# Mutating a minibinder against a TPR-like protein

The target is a TPR-like protein from leotiomyceta.

Target sequence: MYMRALQGYEEVLGPKHTSTLDTVNNLGLLYSDQGNLKESEEMYMRALQGFEETLDAETLPRYRPALDTIWNLGDLFAAKGEVHKAKTIGLRVNYYLLIIRKESSQTT

Starting binder sequence: SEERERKIERINRRVDELGFEDEDDVEEIKALVRRVGETDDRDEAQEAQERIAEAAGDGAPAYWAIAKMIAQ

Computed backbone of the complex, before any changes:
């Protein structure tokens, strides 16, 4: 179902194209809604890795699906009570937001 | 700035609501939240956030709530 759609995106656009990664993130949401938390985590981790490999640190937090992937991972880890993972992802997202905070204040 | 002070105050109220047992931890977290908001150095801000995560201890939901408000 989503796995066949993902395979199609991978063949046409490539496994690391942002549209492919958006689909990977959406698959993570679907697995989470189904209670398949292990598969959900795997999809979010794949999407985040792909976004970080293809988007630079200033672009990533401005690309909403990438930022959403980080938030979704954090929500998942917090809900599972995985303290270390939730802390790591929270620090990562806040680092990205610090990058764009300075640029936002440089309006001339 | 007023916006920065309002945000720090909102976060401080949330820290009080999260029910940390040790008041020294609460005061440490509040000082670190202020440092995150006041510094222009990204490395200093990140180090302060790492210390907030350490002070929150095993409270993953508590740390995550603070992290989300810092992000706002």
């Amino acid at each position: 179902m989503y796995m066949r759609a993902l395979q199609g995106y991978e063949e046409v656009l490539g496994p690391k194209h942002t549209s492919t990664l958006d689909t990977v993130n959406n698959l993570g949401l679907l697995y989470s809604d189904q209670g398949n938390l292990k598969e959900s985590e795997e999809m979010y981790m794949r999407a985040l890795q792909g976004f970080e490999e293809t988007l630079d640190a200033e672009t990533l937090p401005r690309y909403r699906p990438a930022l959403d992937t980080i938030w979704n991972l954090g929500d998942l880890f917090a809900a599972k009570g995985e303290v270390h993972k939730a802390k790591t992802i929270g620090l990562r997202v806040n680092y990205y937001l610090l990058i764009i905070r300075k640029e936002s204040s440089q309006t001339t | 700035s007023e916006e920065r002070e309002r945000k720090i105050e909102r976060i401080n109220r949330r820290v009080d609501e999260l029910g940390f047992e040790d008041e020294d931890d609460v005061e440490e977290i509040k000082a670190l939240v202020r440092r995150v908001g006041e510094t222009d150095d990204r490395d200093e801000a990140q180090e302060a956030q790492e210390r907030i995560a350490e002070a929150a201890g095993d409270g993953a939901p508590a740390y995550w709530a603070i992290a989300k408000m810092i992000a706002q």

Every structure and binding outcome here is a computer prediction, not a measurement.

## Step 1: V36A, E54D, K68R

In this model, changing V to A at position 36, E to D at position 54 and K to R at position 68 appears to leave the binder worse at binding the target. The mutations shorten side chains in helices 2 and 3 and exchange one positive group for another in helix 4. Neither design docks reliably, so contacts cannot explain the loss. The starting sequence remains the current lead.

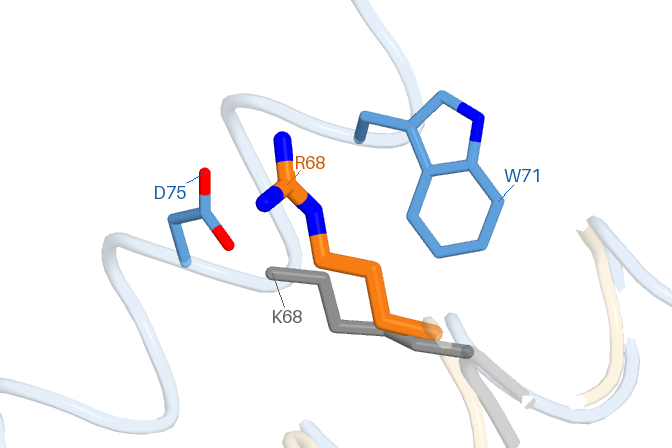
Binder mutation K68R with target W71 and D75, the old side chain in gray, the new one in orange and target residues in blue. In every panel, a dashed line is a polar contact in that particular model; the discussion ignores those that don't recur across predictions.

## Step 2: R42E

The variant with R to E at position 42 is set against the current lead, and its predicted binding is inferior. This lone mutation reverses a charge in helix 3. It suggests that arginine suits the position better than an acid, although without a dependable pose no target partner can be assigned.

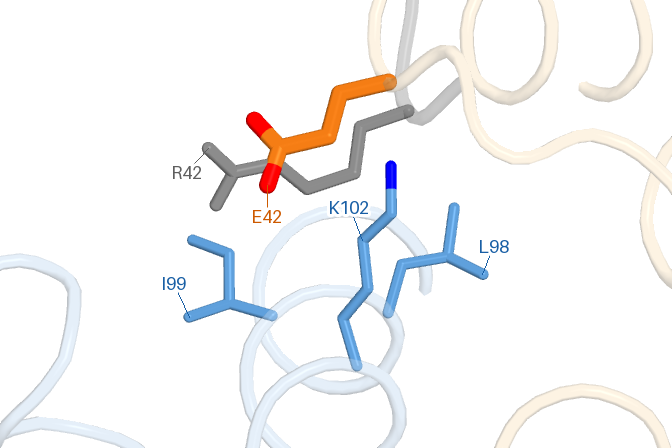
Binder mutation R42E with target L98, I99 and K102.

## Step 3: V36T, A71L

If V goes to T at position 36 and A to L at position 71, the binder is expected to bind about equally well. Helix 2 gains a hydroxyl and helix 4 a larger hydrophobic side chain. Placement on the target stays uncertain, and neither mutation is kept.

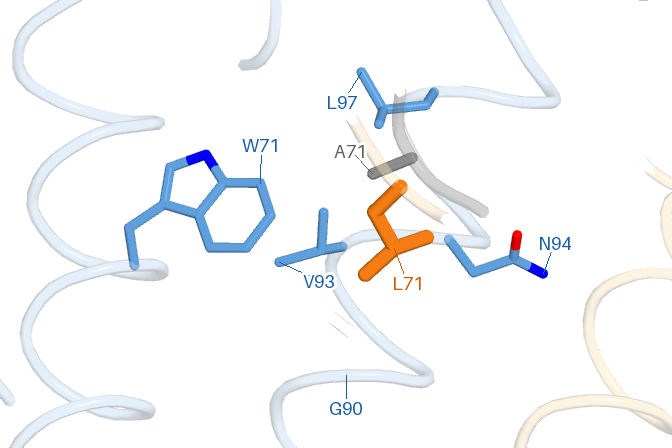
Binder mutation A71L with target W71, G90, V93, N94 and L97.

## Step 4: A60F

So, A to F at position 60 versus the current lead: the variant is predicted to bind more weakly. Replacing a methyl group with a bulky aromatic side chain in helix 4 yields no settled pose, leaving the cause open.

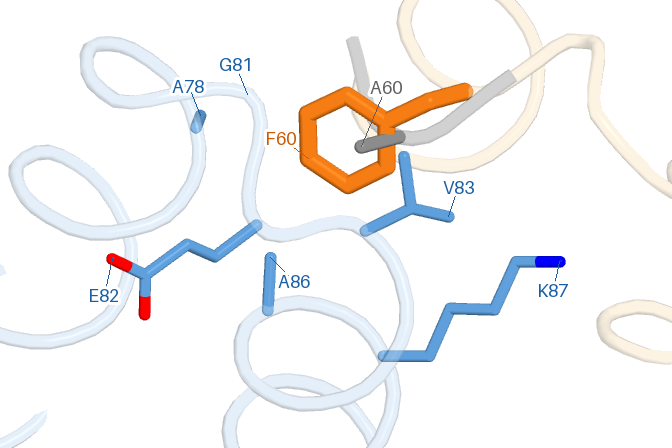
Binder mutation A60F with target A78, G81, E82, V83, A86 and K87.

## Step 5: A31K, R42E, Q49L

In this model, A to K at position 31, R to E at position 42 and Q to L at position 49 appear to weaken binding. There are no trustworthy contacts to compare. The charge reversal is already unfavorable alone, so this result says little about the other two mutations.

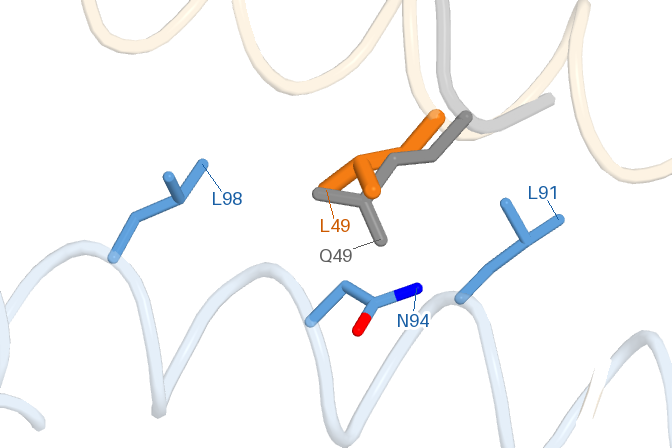
Binder mutation Q49L with target L91, N94 and L98.

## Step 6: A71V

Set against the current lead, the variant with A to V at position 71 shows inferior computed binding. Valine branches near the backbone and generally suits helices less well than alanine or leucine. That could matter in helix 4, but no reliable pose backs up the idea.

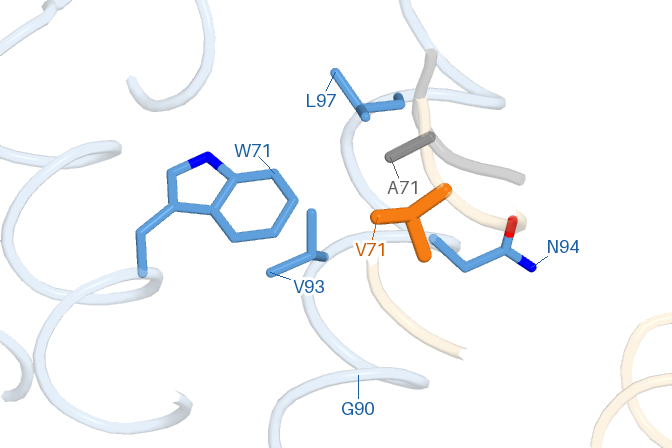
Binder mutation A71V with target W71, G90, V93, N94 and L97.

## Step 7: E54R, K68E, A71L

If E goes to R at position 54, K to E at position 68 and A to L at position 71, the binder is predicted to bind worse. The leucine belongs to the neutral pair in step 3, which casts some suspicion on the two charge reversals. Docking remains unresolved, and the starting sequence is still the current lead.

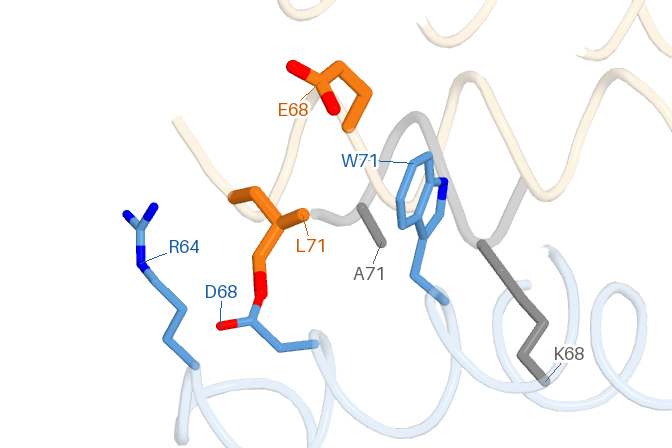
Binder mutations A71L and K68E with target R64, D68 and W71, the old binder laid onto the new pose.

## Step 8: P61Q, A67F

So, P to Q at position 61 and A to F at position 67 versus the current lead: the variant binds tighter in the prediction, and both mutations are carried forward. Helix 4 now has a well-defined place on the target. Binder Q61 rests against target A78, while binder F67 lies against target W71, G90, V93 and N94.

A glycine in a target helix leaves a shallow hollow that a phenyl ring can cover, and removing proline may change how the binder's helix begins. Both are plausible contributions, and this step cannot separate them.

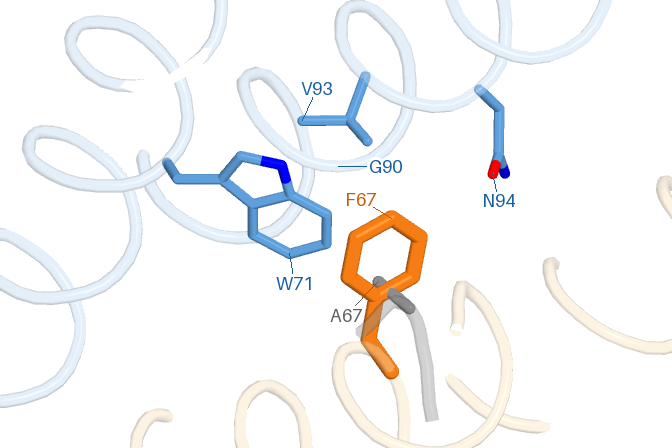
Binder mutation A67F with target W71, G90, V93 and N94.

## Step 9: E54Q, Y63E, W64N

In this model, E to Q at position 54, Y to E at position 63 and W to N at position 64 appear to leave the binder far worse at binding. In the current lead, binder E54 only grazes target K87, and binder Y63 leans on target A86 and K87. Binder W64 spans target W71, G74, D75, A78 and I89 and hydrogen bonds to D75.

The variant has no dependable pose. Trading two aromatic rings for smaller polar groups probably strips away much of the packing surface.

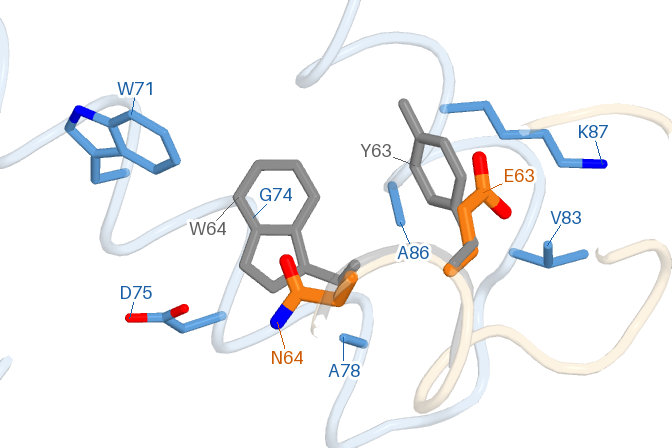
Binder mutations W64N and Y63E, laid onto the earlier pose, with target W71, G74, D75, A78, V83, A86 and K87.

## Step 10: D58L

The variant with D to L at position 58 is compared with the current lead, and its modelled binding is inferior. Binder D58 sits in a loop, just brushing target V83. Leucine might seem a natural partner for valine, yet the docking becomes uncertain. Aspartate often stabilizes turns, so its role may be to shape the loop.

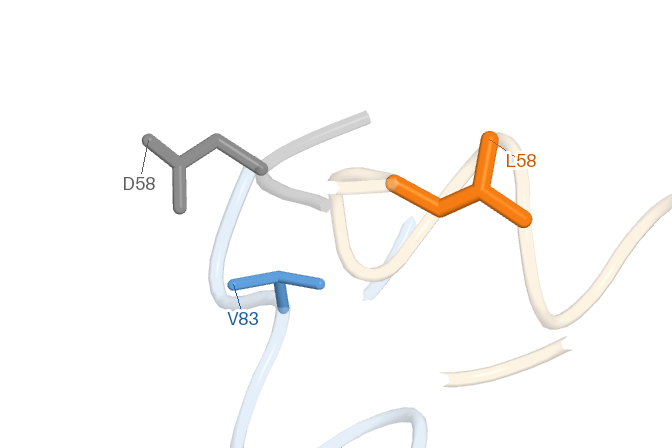
Binder mutation D58L, laid onto the earlier pose, with target V83.

## Step 11: Y63I

If Y goes to I at position 63, the binder is predicted to bind far better, and this variant becomes the current lead. The tyrosine contacts target A86 and K87, whereas isoleucine keeps only K87. The gains come in helix 3, where binder R42, A45 and Q49 now pack against target I99, L98 and N94, respectively. Meanwhile, binder Q49 loses its hydrogen bond to target N94, and binder F67 leaves target W71 and V93.

The smaller hydrophobic side chain may let the binder settle so that helix 3 engages more fully.

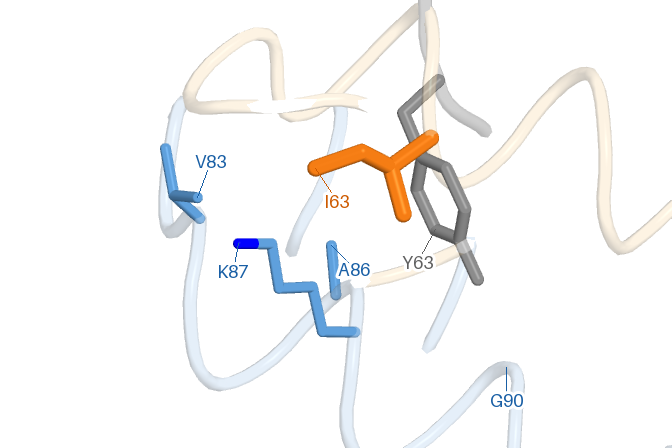
Binder mutation Y63I with target V83, A86, K87 and G90.

## Step 12: K68R

So, K to R at position 68 versus the current lead: predicted binding is weaker. Either side chain lies against target W71 and forms a salt bridge with target D75. Elsewhere, binder Q72 loses contact with target W71, and a backbone hydrogen bond appears between binder V36 and target R101. Arginine's broader head may disturb the binder's tail, but these contacts do not clearly explain the loss.

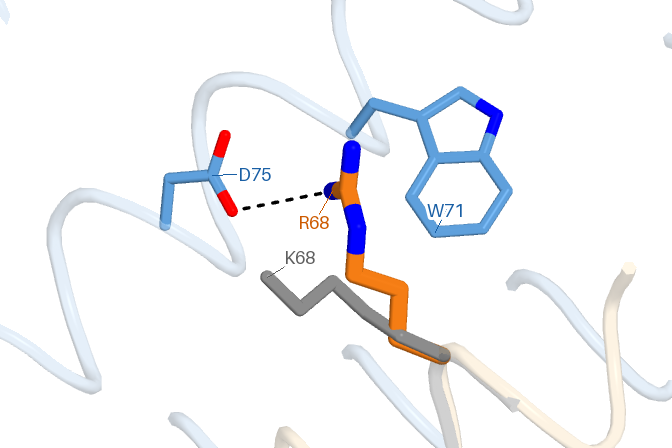
Binder mutation K68R with target W71 and D75.

## Step 13: K7R, Q46Y, Q49L

In this model, K to R at position 7, Q to Y at position 46 and Q to L at position 49 appear to improve binding, and all three enter the current lead. Where binder Q46 only skims target L91, Y95 and L98, tyrosine packs against them. Binder L49 retains the contact with target N94 and adds target L98.

Less polar side chains plausibly suit this largely hydrophobic face of the target. At binder position 7, a lysine with no steady partner becomes an arginine near target R101, a pairing of like charges with no obvious benefit. No mutation is isolated, so the gain belongs to the set.

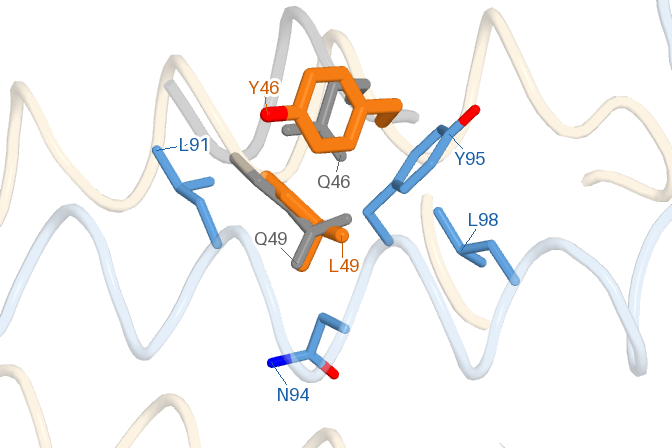
Binder mutations Q46Y and Q49L with target L91, N94, Y95 and L98.

## Step 14: D41Q, K68M, Q72L

The variant with D to Q at position 41, K to M at position 68 and Q to L at position 72 is set against the current lead, and its predicted binding is far inferior. Binder D41 has no steady target partner, but binder K68 and Q72 both rest on target W71, and the lysine pairs with target D75. The variant cannot be placed reliably. Methionine's inability to form that salt bridge is a likely factor, though the other mutations may contribute.

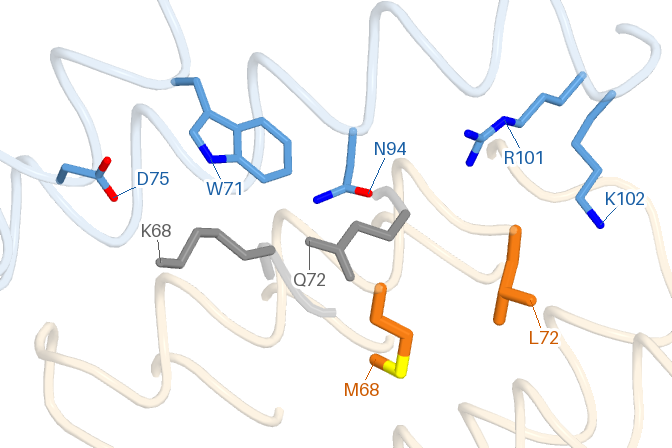
Binder mutations Q72L and K68M, laid onto the earlier pose, with target W71, D75, N94, R101 and K102.

## Step 15: Y46K

If Y goes to K at position 46, the binder is expected to bind about as well. Lysine keeps the contact with target Y95 but gives up target L91 and L98. In possible compensation, binder L49 now touches target Y95 and binder E50 hydrogen bonds to it. An aromatic ring seems dispensable here, although the current lead retains Y46.

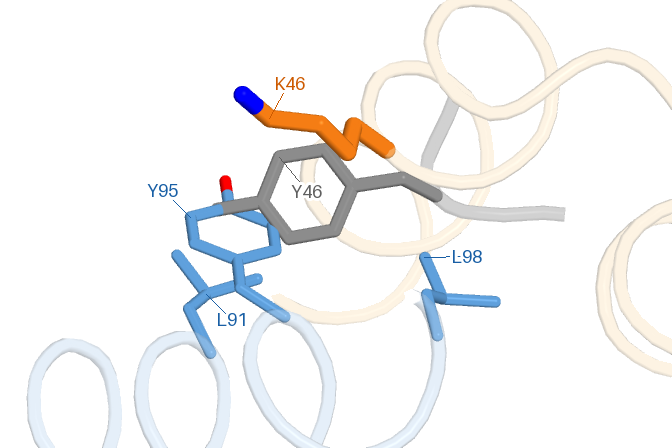
Binder mutation Y46K with target L91, Y95 and L98.

## Step 16: D40F, D41P, R42P

So, D to F at position 40, D to P at position 41 and R to P at position 42 versus the current lead: computed binding is much weaker. Binder R42 stretches along target L98, I99, K102 and E103 and hydrogen bonds to the backbone of I99, while the two loop aspartates make little or no contact. None of the replacements holds steadily to the target.

The pose shifts, with binder A45 and Y46 losing contacts as binder D25 and E28 meet target V83 and K87. Besides removing the arginine, the consecutive prolines may distort the start of helix 3.

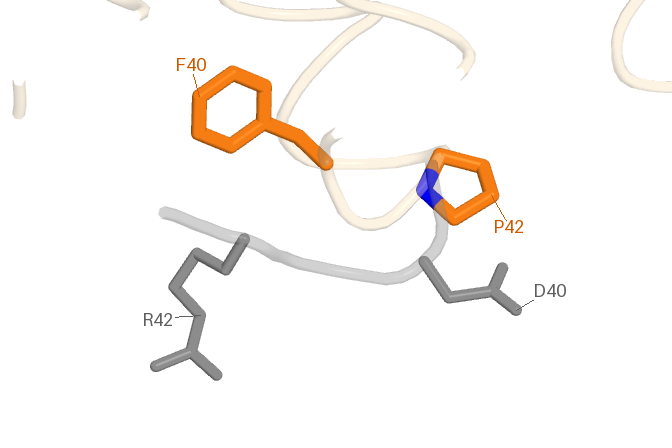
Binder mutations R42P and D40F, the old binder laid onto the new pose, with no target residue near enough to draw.

## Step 17: D40E, R42D, E50M

In this model, D to E at position 40, R to D at position 42 and E to M at position 50 appear to leave binding far worse. Each new residue nevertheless finds a partner. Binder E40 makes a backbone hydrogen bond with target K102, binder D42 forms a salt bridge with the same lysine, and binder M50 firms up a faint contact with target L91.

These apparently cannot replace arginine's long packing surface and its hydrogen bond to target I99. That reading fits the losses with glutamate and proline at this position, though only step 2 changes it alone.

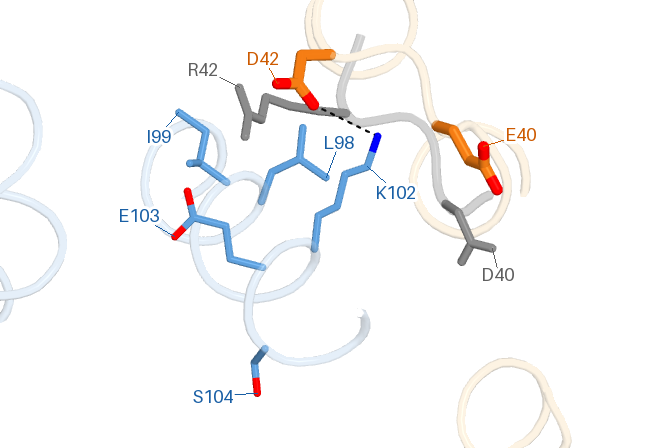
Binder mutations R42D and D40E with target L98, I99, K102, E103 and S104.

## Step 18: W64E, I70L

Set against the current lead, the variant with W to E at position 64 and I to L at position 70 has far inferior predicted binding. Binder W64 covers target W71, G74, D75, A78, I89, G90 and V93, and binder I70 touches target N94. After mutation, no clear pose remains.

The leucine is the more conservative change, making the lost tryptophan the likelier cause. Glutamate would leave a mostly nonpolar pocket underfilled and offer target D75 a like charge in place of a hydrogen bond donor.

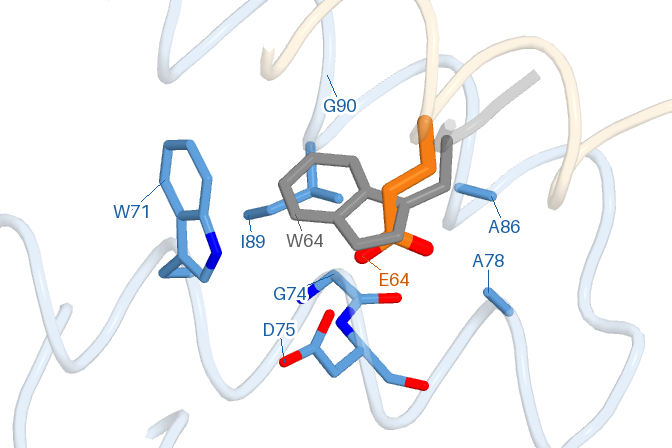
Binder mutation W64E, laid onto the earlier pose, with target W71, G74, D75, A78, A86, I89 and G90.

## Step 19: D40N, A53V

If D goes to N at position 40 and A to V at position 53, the binder is predicted to bind far worse. Binder position 40 loses its light contact with target K102 and E103, while valine presses on target K87, which alanine hardly reaches. Extra bulk may crowd the interface, or the aspartate's charge may matter near the start of helix 3. These modest contact changes do not account for so large a loss.

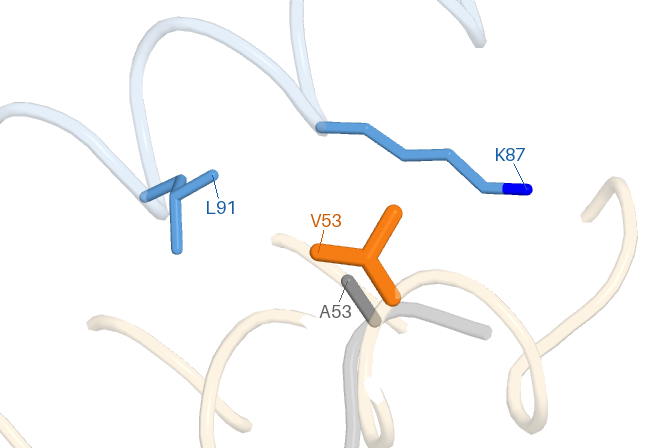
Binder mutation A53V with target K87 and L91.

## The final design and what the target wants

The best design is the one from step 13, predicted to bind far better than the start. It carries K7R, Q46Y, Q49L, P61Q, Y63I and A67F.

Final binder sequence: SEERERRIERINRRVDELGFEDEDDVEEIKALVRRVGETDDRDEAYEALERIAEAAGDGAQAIWAIFKMIAQ

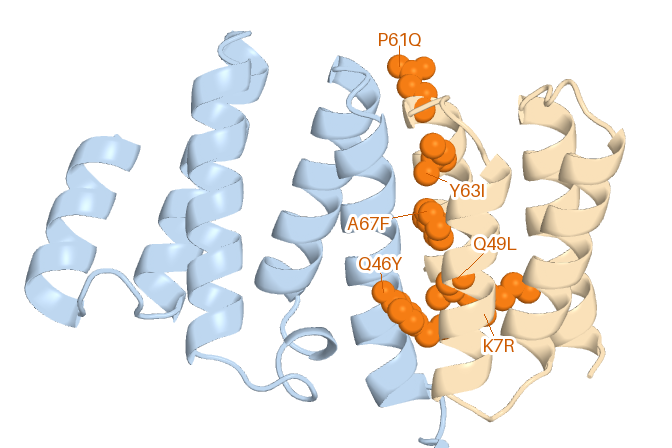
The whole final complex, with the target in pale blue, the binder in pale orange and side chains that differ from the start as orange spheres.

The predictions favor an interface carried by binder helices 3 and 4. On helix 4, they favor a large aromatic at position 64 that can also hydrogen bond to target D75, a phenyl ring at 67 over target G90 and L91, and lysine at 68 beside target W71 and D75. Support for both rings comes from combined mutations. The clearest single gain is isoleucine in place of tyrosine at 63, against target K87.

On helix 3, the predictions favor arginine at 42, reaching target L98, I99, K102 and E103. They also favor side chains with nonpolar surface at 46 and 49, facing target L91, N94, Y95 and L98, with tyrosine or lysine serving at 46 alongside leucine at 49.

They argue against glutamate at binder position 42, leucine in the loop at 58 and even the conservative arginine at 68. Combined mutations also warn against smaller polar residues at 64, losing the positive charge at 68, aspartate or proline at 42, and pairing asparagine at 40 with valine at 53. In these models, a new contact does not by itself mean tighter binding, and the favored design seats both helices together.